The target is subunit E of the V-type proton ATPase from leotiomyceta fungi, possibly just one domain of that protein.

Target sequence: MSQQITQSTVANKTRLKVLSARQELLDSIFEQAQGKLKEATKDKGKYTEILKNLLLEGMYALNEAKLQVRGRKQDYDVIKKAIEDAQKEYKEKTKKEVSASIDEKNPLPEESAGGLSIIGGGGKIDINNTFEERLKLLQDNALPSVRTTLFGPNVNRKFYD

The site is a largely hydrophobic surface formed by several target helices and bordered by charged side chains. A 63-residue minibinder lays its first and second helices against it.

Starting binder: QEFSEIDEALILALLEALADSPDPAAALVIFRRLAREFGDDFSREGRRRARRLYRRIERRLRQ

In silico complex, binder last:
Amino acid sequence: MSQQITQSTVANKTRLKVLSARQELLDSIFEQAQGKLKEATKDKGKYTEILKNLLLEGMYALNEAKLQVRGRKQDYDVIKKAIEDAQKEYKEKTKKEVSASIDEKNPLPEESAGGLSIIGGGGKIDINNTFEERLKLLQDNALPSVRTTLFGPNVNRKFYD
Amino acid sequence: QEFSEIDEALILALLEALADSPDPAAALVIFRRLAREFGDDFSREGRRRARRLYRRIERRLRQ
Repeated sequence: MSQQITQSTVANKTRLKVLSARQELLDSIFEQAQGKLKEATKDKGKYTEILKNLLLEGMYALNEAKLQVRGRKQDYDVIKKAIEDAQKEYKEKTKKEVSASIDEKNPLPEESAGGLSIIGGGGKIDINNTFEERLKLLQDNALPSVRTTLFGPNVNRKFYD
Repeated sequence: QEFSEIDEALILALLEALADSPDPAAALVIFRRLAREFGDDFSREGRRRARRLYRRIERRLRQ
């Protein structure tokens, strides 16, 4: 009896260490991915194309004639070009005009991984198309599957909180 | 809603981070799950890049 209780305690402690290390790995991978995406924003040609497509997503979702865009201050030149390109494609695809402008009073933080937010509904609707938000959504949608693979079925959440 | 070129870029960034992980055995588990979940949605170029990253993890496991 004493031997079995001691072995169970050691096995449980070892299991908690493994689960903690795997959670740390998962958190680290998402942080590193944000860094890799932030480095990718240095390729201005590719980044402008990405920003155009993120804007179009917001333009289609809002379906409004005027909207604002929030981005990092260092991105304003590429965002202006992406806006021009997105407005052209939106008109070609929908036959509707859209006028997008940068909200320079409310920039995204410099440390943001990139992307942009699109503001509509007179300021009441915020479509967050930043890289960090899209990664968070991916994590939220994929996390149950990945967590089950890494941690097994969730039979004891108390040790994880 | 639909898998886009941006989502492919995000997942490839995750796969690259996994390929560079200091724990390749744990990284491979995560890599396989992401590849199973999203791999069919990848472009041809994206799948080629994913395969290269996968081989990188395998090489590190054999060392």

All structures and outcomes here are computed predictions, and none comes from an experiment. Each mutant is built from and compared with the best design so far, called the reference. Edits always refer to binder residues.

What comes of Phe38→Tyr, where the second helix meets the target's Leu138 and Ala142? The mutant is level with the reference in silico, and the edit is dropped. Tyrosine keeps Leu138 but loses Ala142, and its hydroxyl finds no evident partner.

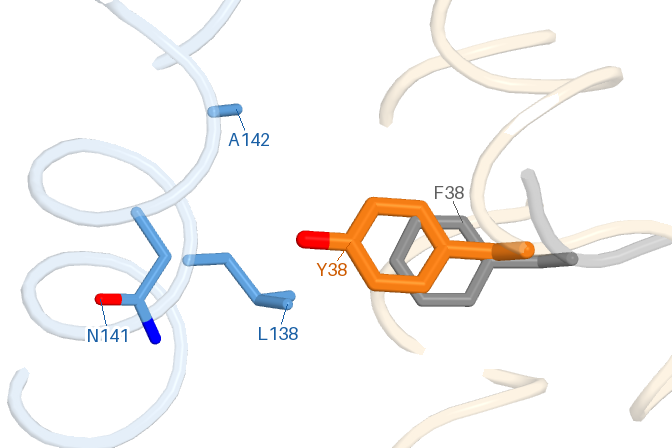
Phe38→Tyr near the target's Leu138, Asn141 and Ala142, with the old side chain gray, the new one orange and target residues blue. In every panel, a dashed line is a polar contact in that particular model; a bond that most other predictions lack is treated as absent in the text.

How does Ala13→Val fare, at a first-helix position resting against the target's Ala33 and Leu37? It underperforms in silico and is set aside. Valine keeps both neighbors and also reaches the target's Lys36. The likely cost is crowding where the helices lie close, along with valine's poorer fit to helical structure.

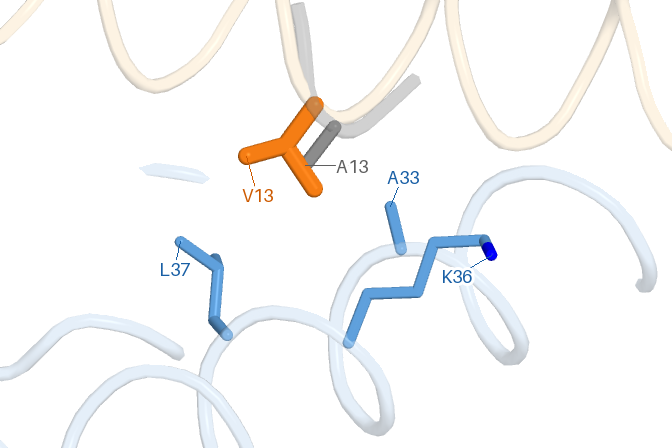
Ala13→Val beside the target's Ala33, Lys36 and Leu37.

What about Ala17→Gln, one turn along, where alanine touches the target's Ile29, Gln32 and Lys36? This mutant underperforms by a wide margin in silico and is discarded. No reliable bound arrangement emerges, so its contacts cannot be read. A long polar side chain probably lacks room here.

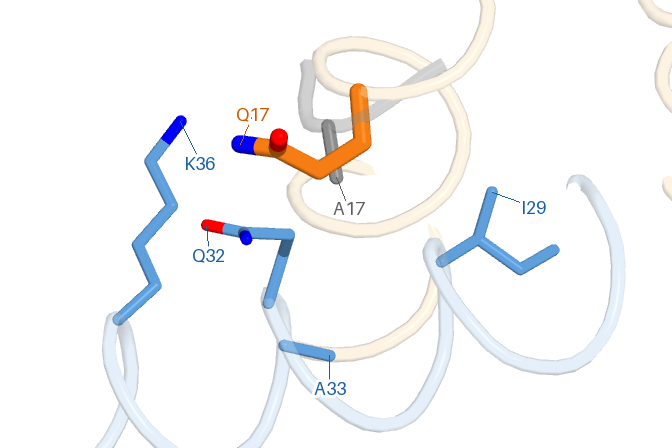
Ala17→Gln among the target's Ile29, Gln32, Ala33 and Lys36.

Does Leu18→Val matter, given that this first-helix leucine leans on the target's Ile29? In silico the two designs are comparable, so leucine stays. Valine still reaches Ile29, which may explain the tolerance, while a few contacts shift elsewhere.

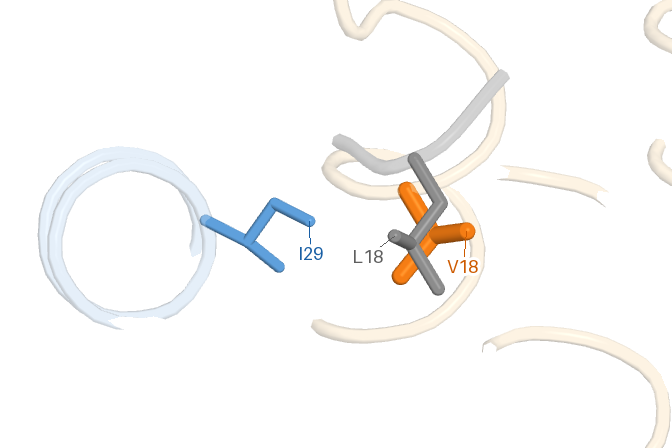
Leu18→Val next to the target's Ile29.

What happens with Leu10→Met, where the first helix sits against the target's Leu37, Arg134 and Leu135? The mutant outperforms the reference in silico and replaces it. Methionine retains those neighbors and adds the target's Phe131. Its longer, flexible chain plausibly fills this hydrophobic hollow better than branched leucine. The gain comes despite the loss of a salt bridge between binder Asp20 and target Lys36.

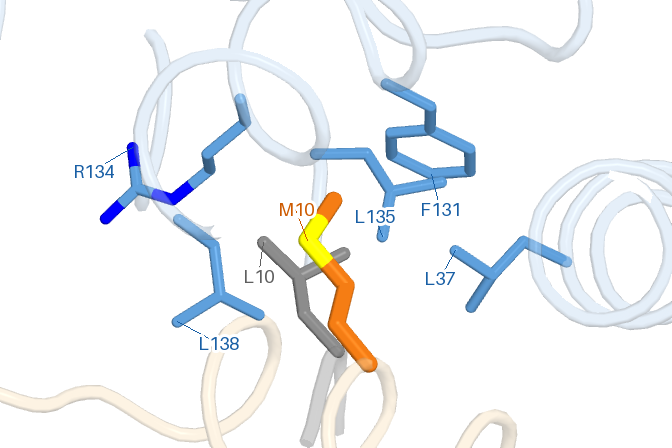
Leu10→Met amid the target's Leu37, Phe131, Arg134, Leu135 and Leu138.

How does Glu5→Gln do, when this first-helix glutamate lies near the like charge of the target's Glu49? It makes no real difference in silico and is not kept. Glutamine removes the charge and touches the target's Ile50. Any repulsion may have been mild, as is common where water can screen charges.

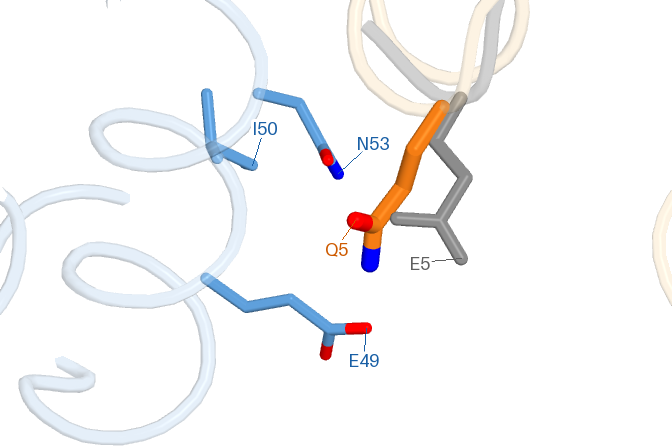
Glu5→Gln near the target's Glu49, Ile50 and Asn53.

What follows from Ile6→Asp/Glu37→Ser, given that Ile6 nestles against the target's Ile50, Phe131 and Arg134, while second-helix Glu37 only grazes its Ser145? The pair underperforms severely in silico, and neither edit survives. The binder cannot be placed with confidence. Putting a charge among hydrophobic residues at position 6 is the likelier cause, though the edits are not tested apart.

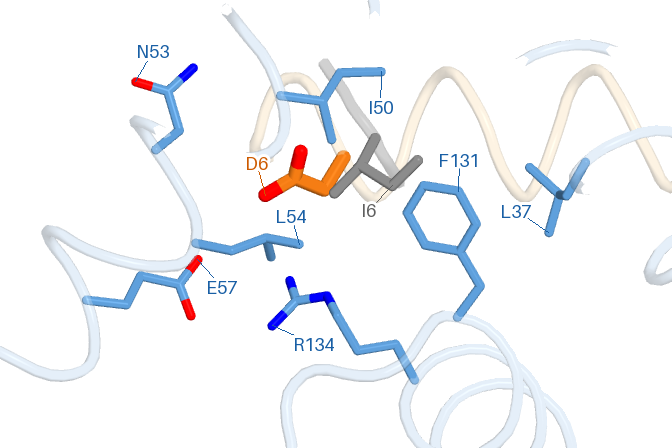
Ile6→Asp with target residues including Ile50, Leu54, Phe131 and Arg134.

And Ala17→Tyr/Asp20→Glu, where the alanine meets the target's Ile29 and Gln32 and the aspartate just brushes its Lys36? In silico this mutant greatly underperforms, leaving the reference unchanged. It yields no trustworthy complex. As with glutamine, excess bulk at position 17 would explain the result, although a contribution from Glu20 cannot be excluded.

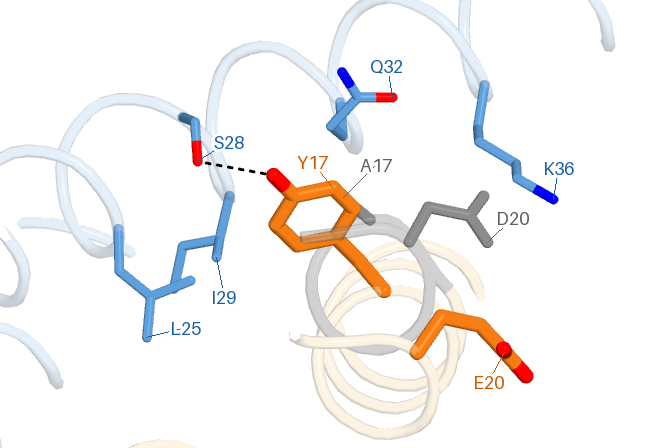
Ala17→Tyr/Asp20→Glu near the target's Ile29, Gln32 and Lys36.

What does Ile6→Leu/Ala26→Asp do, with Ile6 against the target's Ile50, Phe131 and Arg134, and second-helix Ala26 at the fringe of its Leu25? It outperforms in silico, and both edits enter the reference. Leucine keeps the old neighbors and adds the target's Leu54, while Asp26 forms a salt bridge with the target's Arg22. Better hydrophobic fit, the new charge pair or both could be responsible.

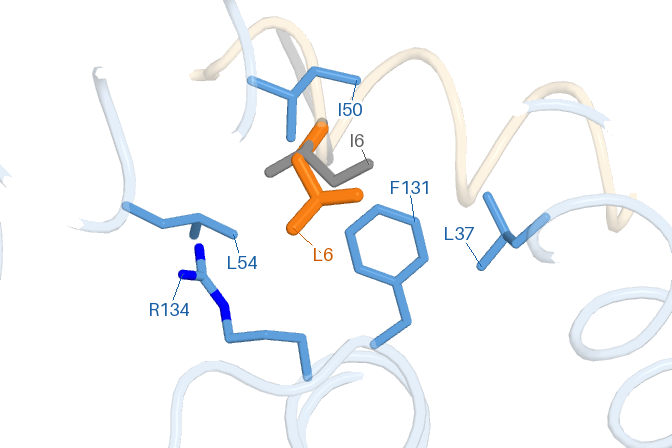
Ile6→Leu among the target's Leu37, Ile50, Leu54, Phe131 and Arg134.

How about Met10→Leu/Ala13→Gly, where methionine now touches the target's Leu37, Arg134, Leu135 and Leu138, and alanine its Ala33 and Lys36? The mutant underperforms heavily in silico and is abandoned. Leucine loses Leu138, and glycine hardly reaches either of alanine's partners. Undoing the earlier methionine gain probably hurts, and glycine may add to the cost by removing a methyl group and loosening the helix. A new hydrogen bond from binder Ser4 to target Arg134 does not compensate.

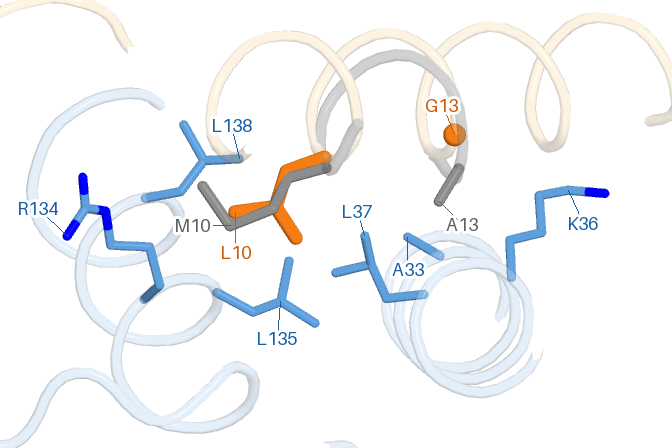
Met10→Leu/Ala13→Gly with the target's Ala33, Lys36, Leu37, Arg134, Leu135 and Leu138.

What results from Glu5→Gln/Arg33→Ala, with Glu5 still near the target's Glu49 and second-helix Arg33 lying against its Thr149? This combination outperforms in silico and becomes the reference. Gln5 touches Glu49 without a clash of charges, and the binder's Ala33 meets both Val146 and Thr149 of the target. Binder Leu18 also gains target Leu25, while binder Glu16 loses its salt bridge to target Lys36. A shorter side chain at 33 may let the helix settle closer. Since Glu5→Gln alone changed little, suspicion falls on the alanine, but that comparison used an earlier reference and does not isolate it.

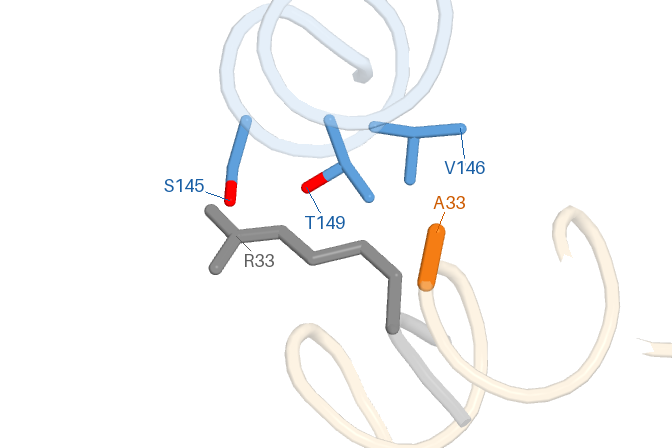
Arg33→Ala facing the target's Ser145, Val146 and Thr149.

Where does Ala13→Ile/Val29→Leu lead, when the alanine touches the target's Ala33 and Leu37 and the second-helix valine only skims its Arg22 and Leu150? The mutant underperforms in silico and is not adopted. Leu29 makes fuller contact with Leu150, but Ile13 trades Leu37 for the target's Lys36, which loses its contact with binder Glu16 and its salt bridge to Asp20, present again in the reference. Crowding at 13 is a plausible cause, though this pair alone cannot establish it.

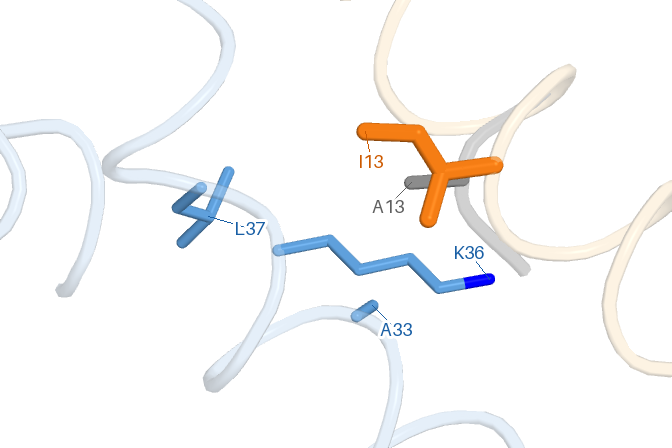
Ala13→Ile with the target's Ala33, Lys36 and Leu37.

What is the effect of Glu37→Met, at a glutamate now hydrogen-bonded to the target's Ser145? In silico it underperforms, so glutamate remains. Methionine lies against the target's Ala142 and Ser145 but loses the hydrogen bond. This spot seems to favor a polar partner over added hydrophobic contact.

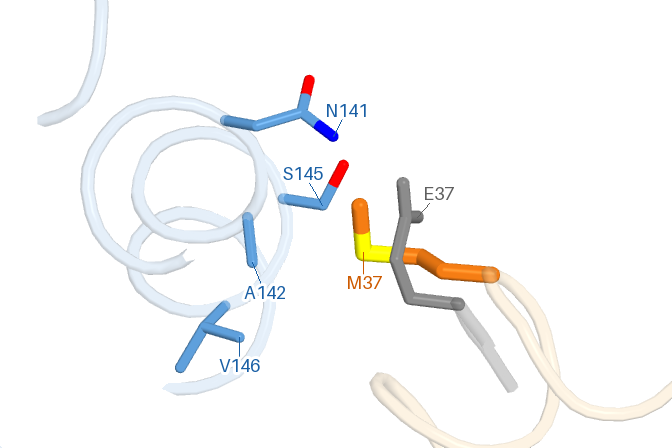
Glu37→Met beside the target's Asn141, Ala142, Ser145 and Val146.

How does Ala13→Ile behave alone, replacing the methyl group that meets the target's Ala33 and Leu37? It underperforms the reference in silico and is left behind. Isoleucine again exchanges Leu37 for Lys36, and binder Glu16 and Asp20 again lose that lysine. The edit thus carries a cost without Val29→Leu. Together with valine's result, this suggests that larger, branched side chains suit the narrow gap poorly.

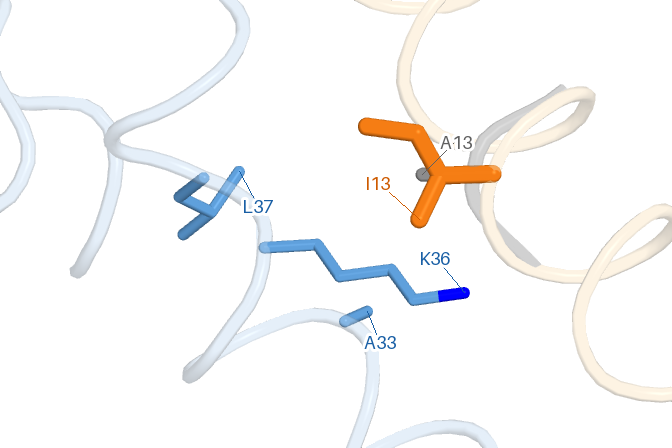
Ala13→Ile alone, beside the target's Ala33, Lys36 and Leu37.

What of Asp23→His, in the loop between the binding helices, where aspartate has no consistent target contact? The mutant roughly matches the reference in silico, and the edit is not retained. Histidine makes only a glancing contact with the target's Leu25, probably too little to matter.

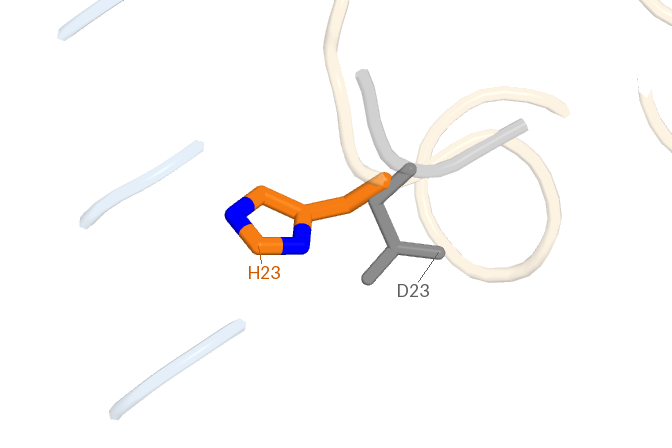
Asp23→His, with no target residue close enough to be drawn.

How does Ser4→Tyr/Met10→Asn turn out, when the loop serine just reaches the target's Arg134 and methionine lies among its Leu37, Arg134, Leu135 and Leu138? It underperforms by a large margin in silico, and both edits are dropped. Tyr4 finds no lasting partner, and Asn10 keeps only Leu135. A short polar residue in the hydrophobic hollow probably explains much of the loss, though tyrosine's share is unknown.

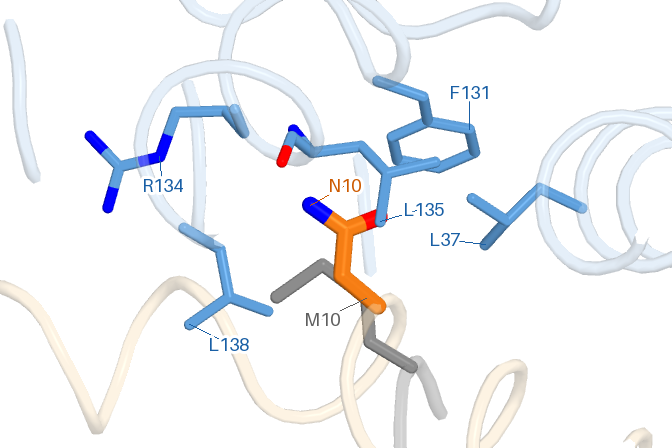
Met10→Asn amid the target's Leu37, Phe131, Arg134, Leu135 and Leu138.

What comes of Ile11→Val/Leu18→Met in the first helix, where isoleucine contacts the target's Leu138 and leucine its Leu25 and Ile29? In silico the mutant underperforms sharply and is discarded. Val11 scarcely reaches Leu138, and Met18 keeps Ile29 but loses Leu25. Thinner hydrophobic contact at both places may be the reason. The earlier tolerance of valine at 18 hints that position 11 is the more sensitive, but Leu18 was not then touching Leu25.

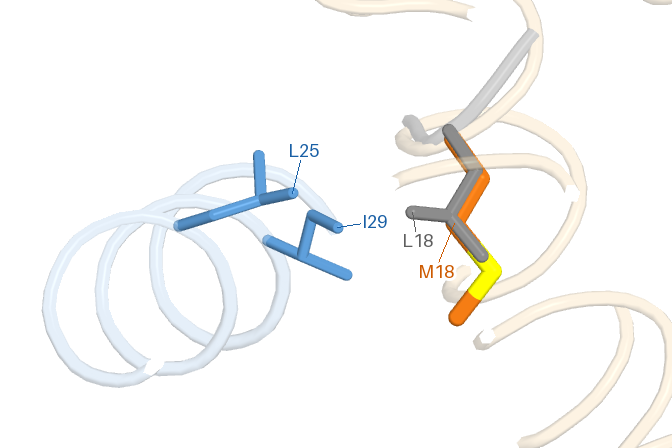
Leu18→Met next to the target's Leu25 and Ile29.

And what does Ala13→Ile/Ala33→Val bring, with binder Ala13 against the target's Ala33 and Leu37, and binder Ala33 against its Val146 and Thr149? The pair strongly underperforms in silico, so the reference stands. Ile13 repeats its swap of Leu37 for Lys36, with the same losses at Glu16 and Asp20, while Val33 keeps alanine's partners. The drop exceeds that for Ala13→Ile alone, so valine appears to add a cost in this setting. The contacts do not show why, though crowding is possible.

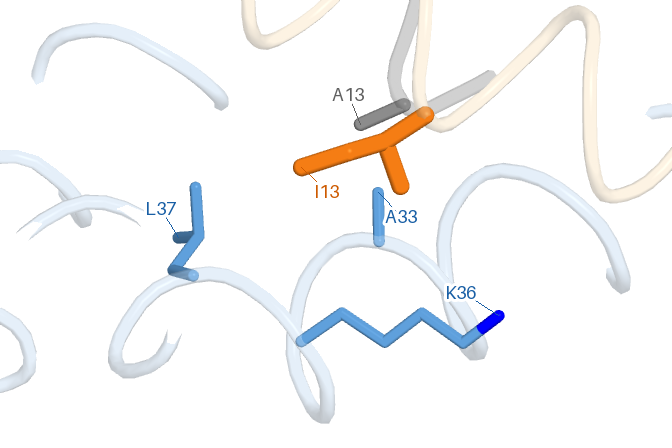
Ala13→Ile facing the target's Ala33, Lys36 and Leu37.

The best design overall carries Glu5→Gln/Ile6→Leu/Leu10→Met/Ala26→Asp/Arg33→Ala. It far outperforms the starting binder in silico, and its interface is predicted with confidence.

Final binder: QEFSQLDEAMILALLEALADSPDPADALVIFRALAREFGDDFSREGRRRARRLYRRIERRLRQ

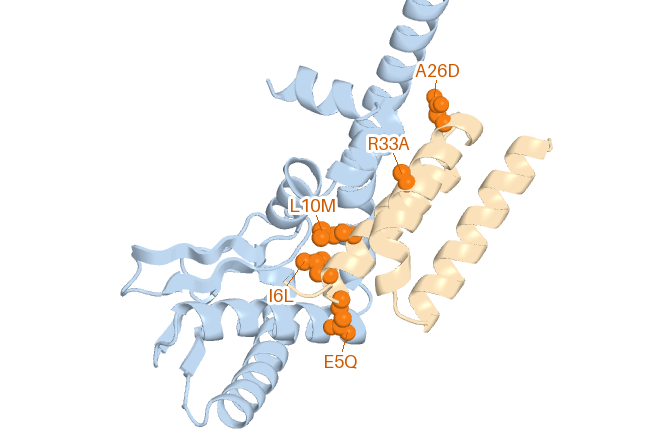
The whole final complex, with the target pale blue, the binder pale orange and side chains that differ from the start as orange spheres.

What, then, does this target want from a binder? The predictions favor a hydrophobic stripe along the first helix: leucine at 6 against the target's Ile50, Leu54 and Phe131, methionine at 10 between its Leu37, Leu135 and Leu138, and isoleucine at 11 on its Leu138. Binder Leu14 and Leu18 extend the stripe over the target's Ile29, and alanines at 13 and 17 suit the places where the helices run close.

On the second helix, the favored design has a small alanine at 33 facing the target's Val146 and Thr149, flanked by hydrophobic Ile30, Leu34 and Phe38. Binder acids serve the polar rim, with Asp20 pairing with the target's Lys36, Asp26 with its Arg22 and Glu37 with its Ser145. Leu6, Asp26 and Ala33 were each introduced alongside another edit, so their individual worth is less certain than that of Met10.

The predictions argue against enlarging binder positions 13 or 17 and against trading Glu37's hydrogen bond for hydrophobic bulk. On evidence from paired edits, they also discourage polar residues at 6 or 10, glycine at 13, a shorter side chain at 11 and valine at 33.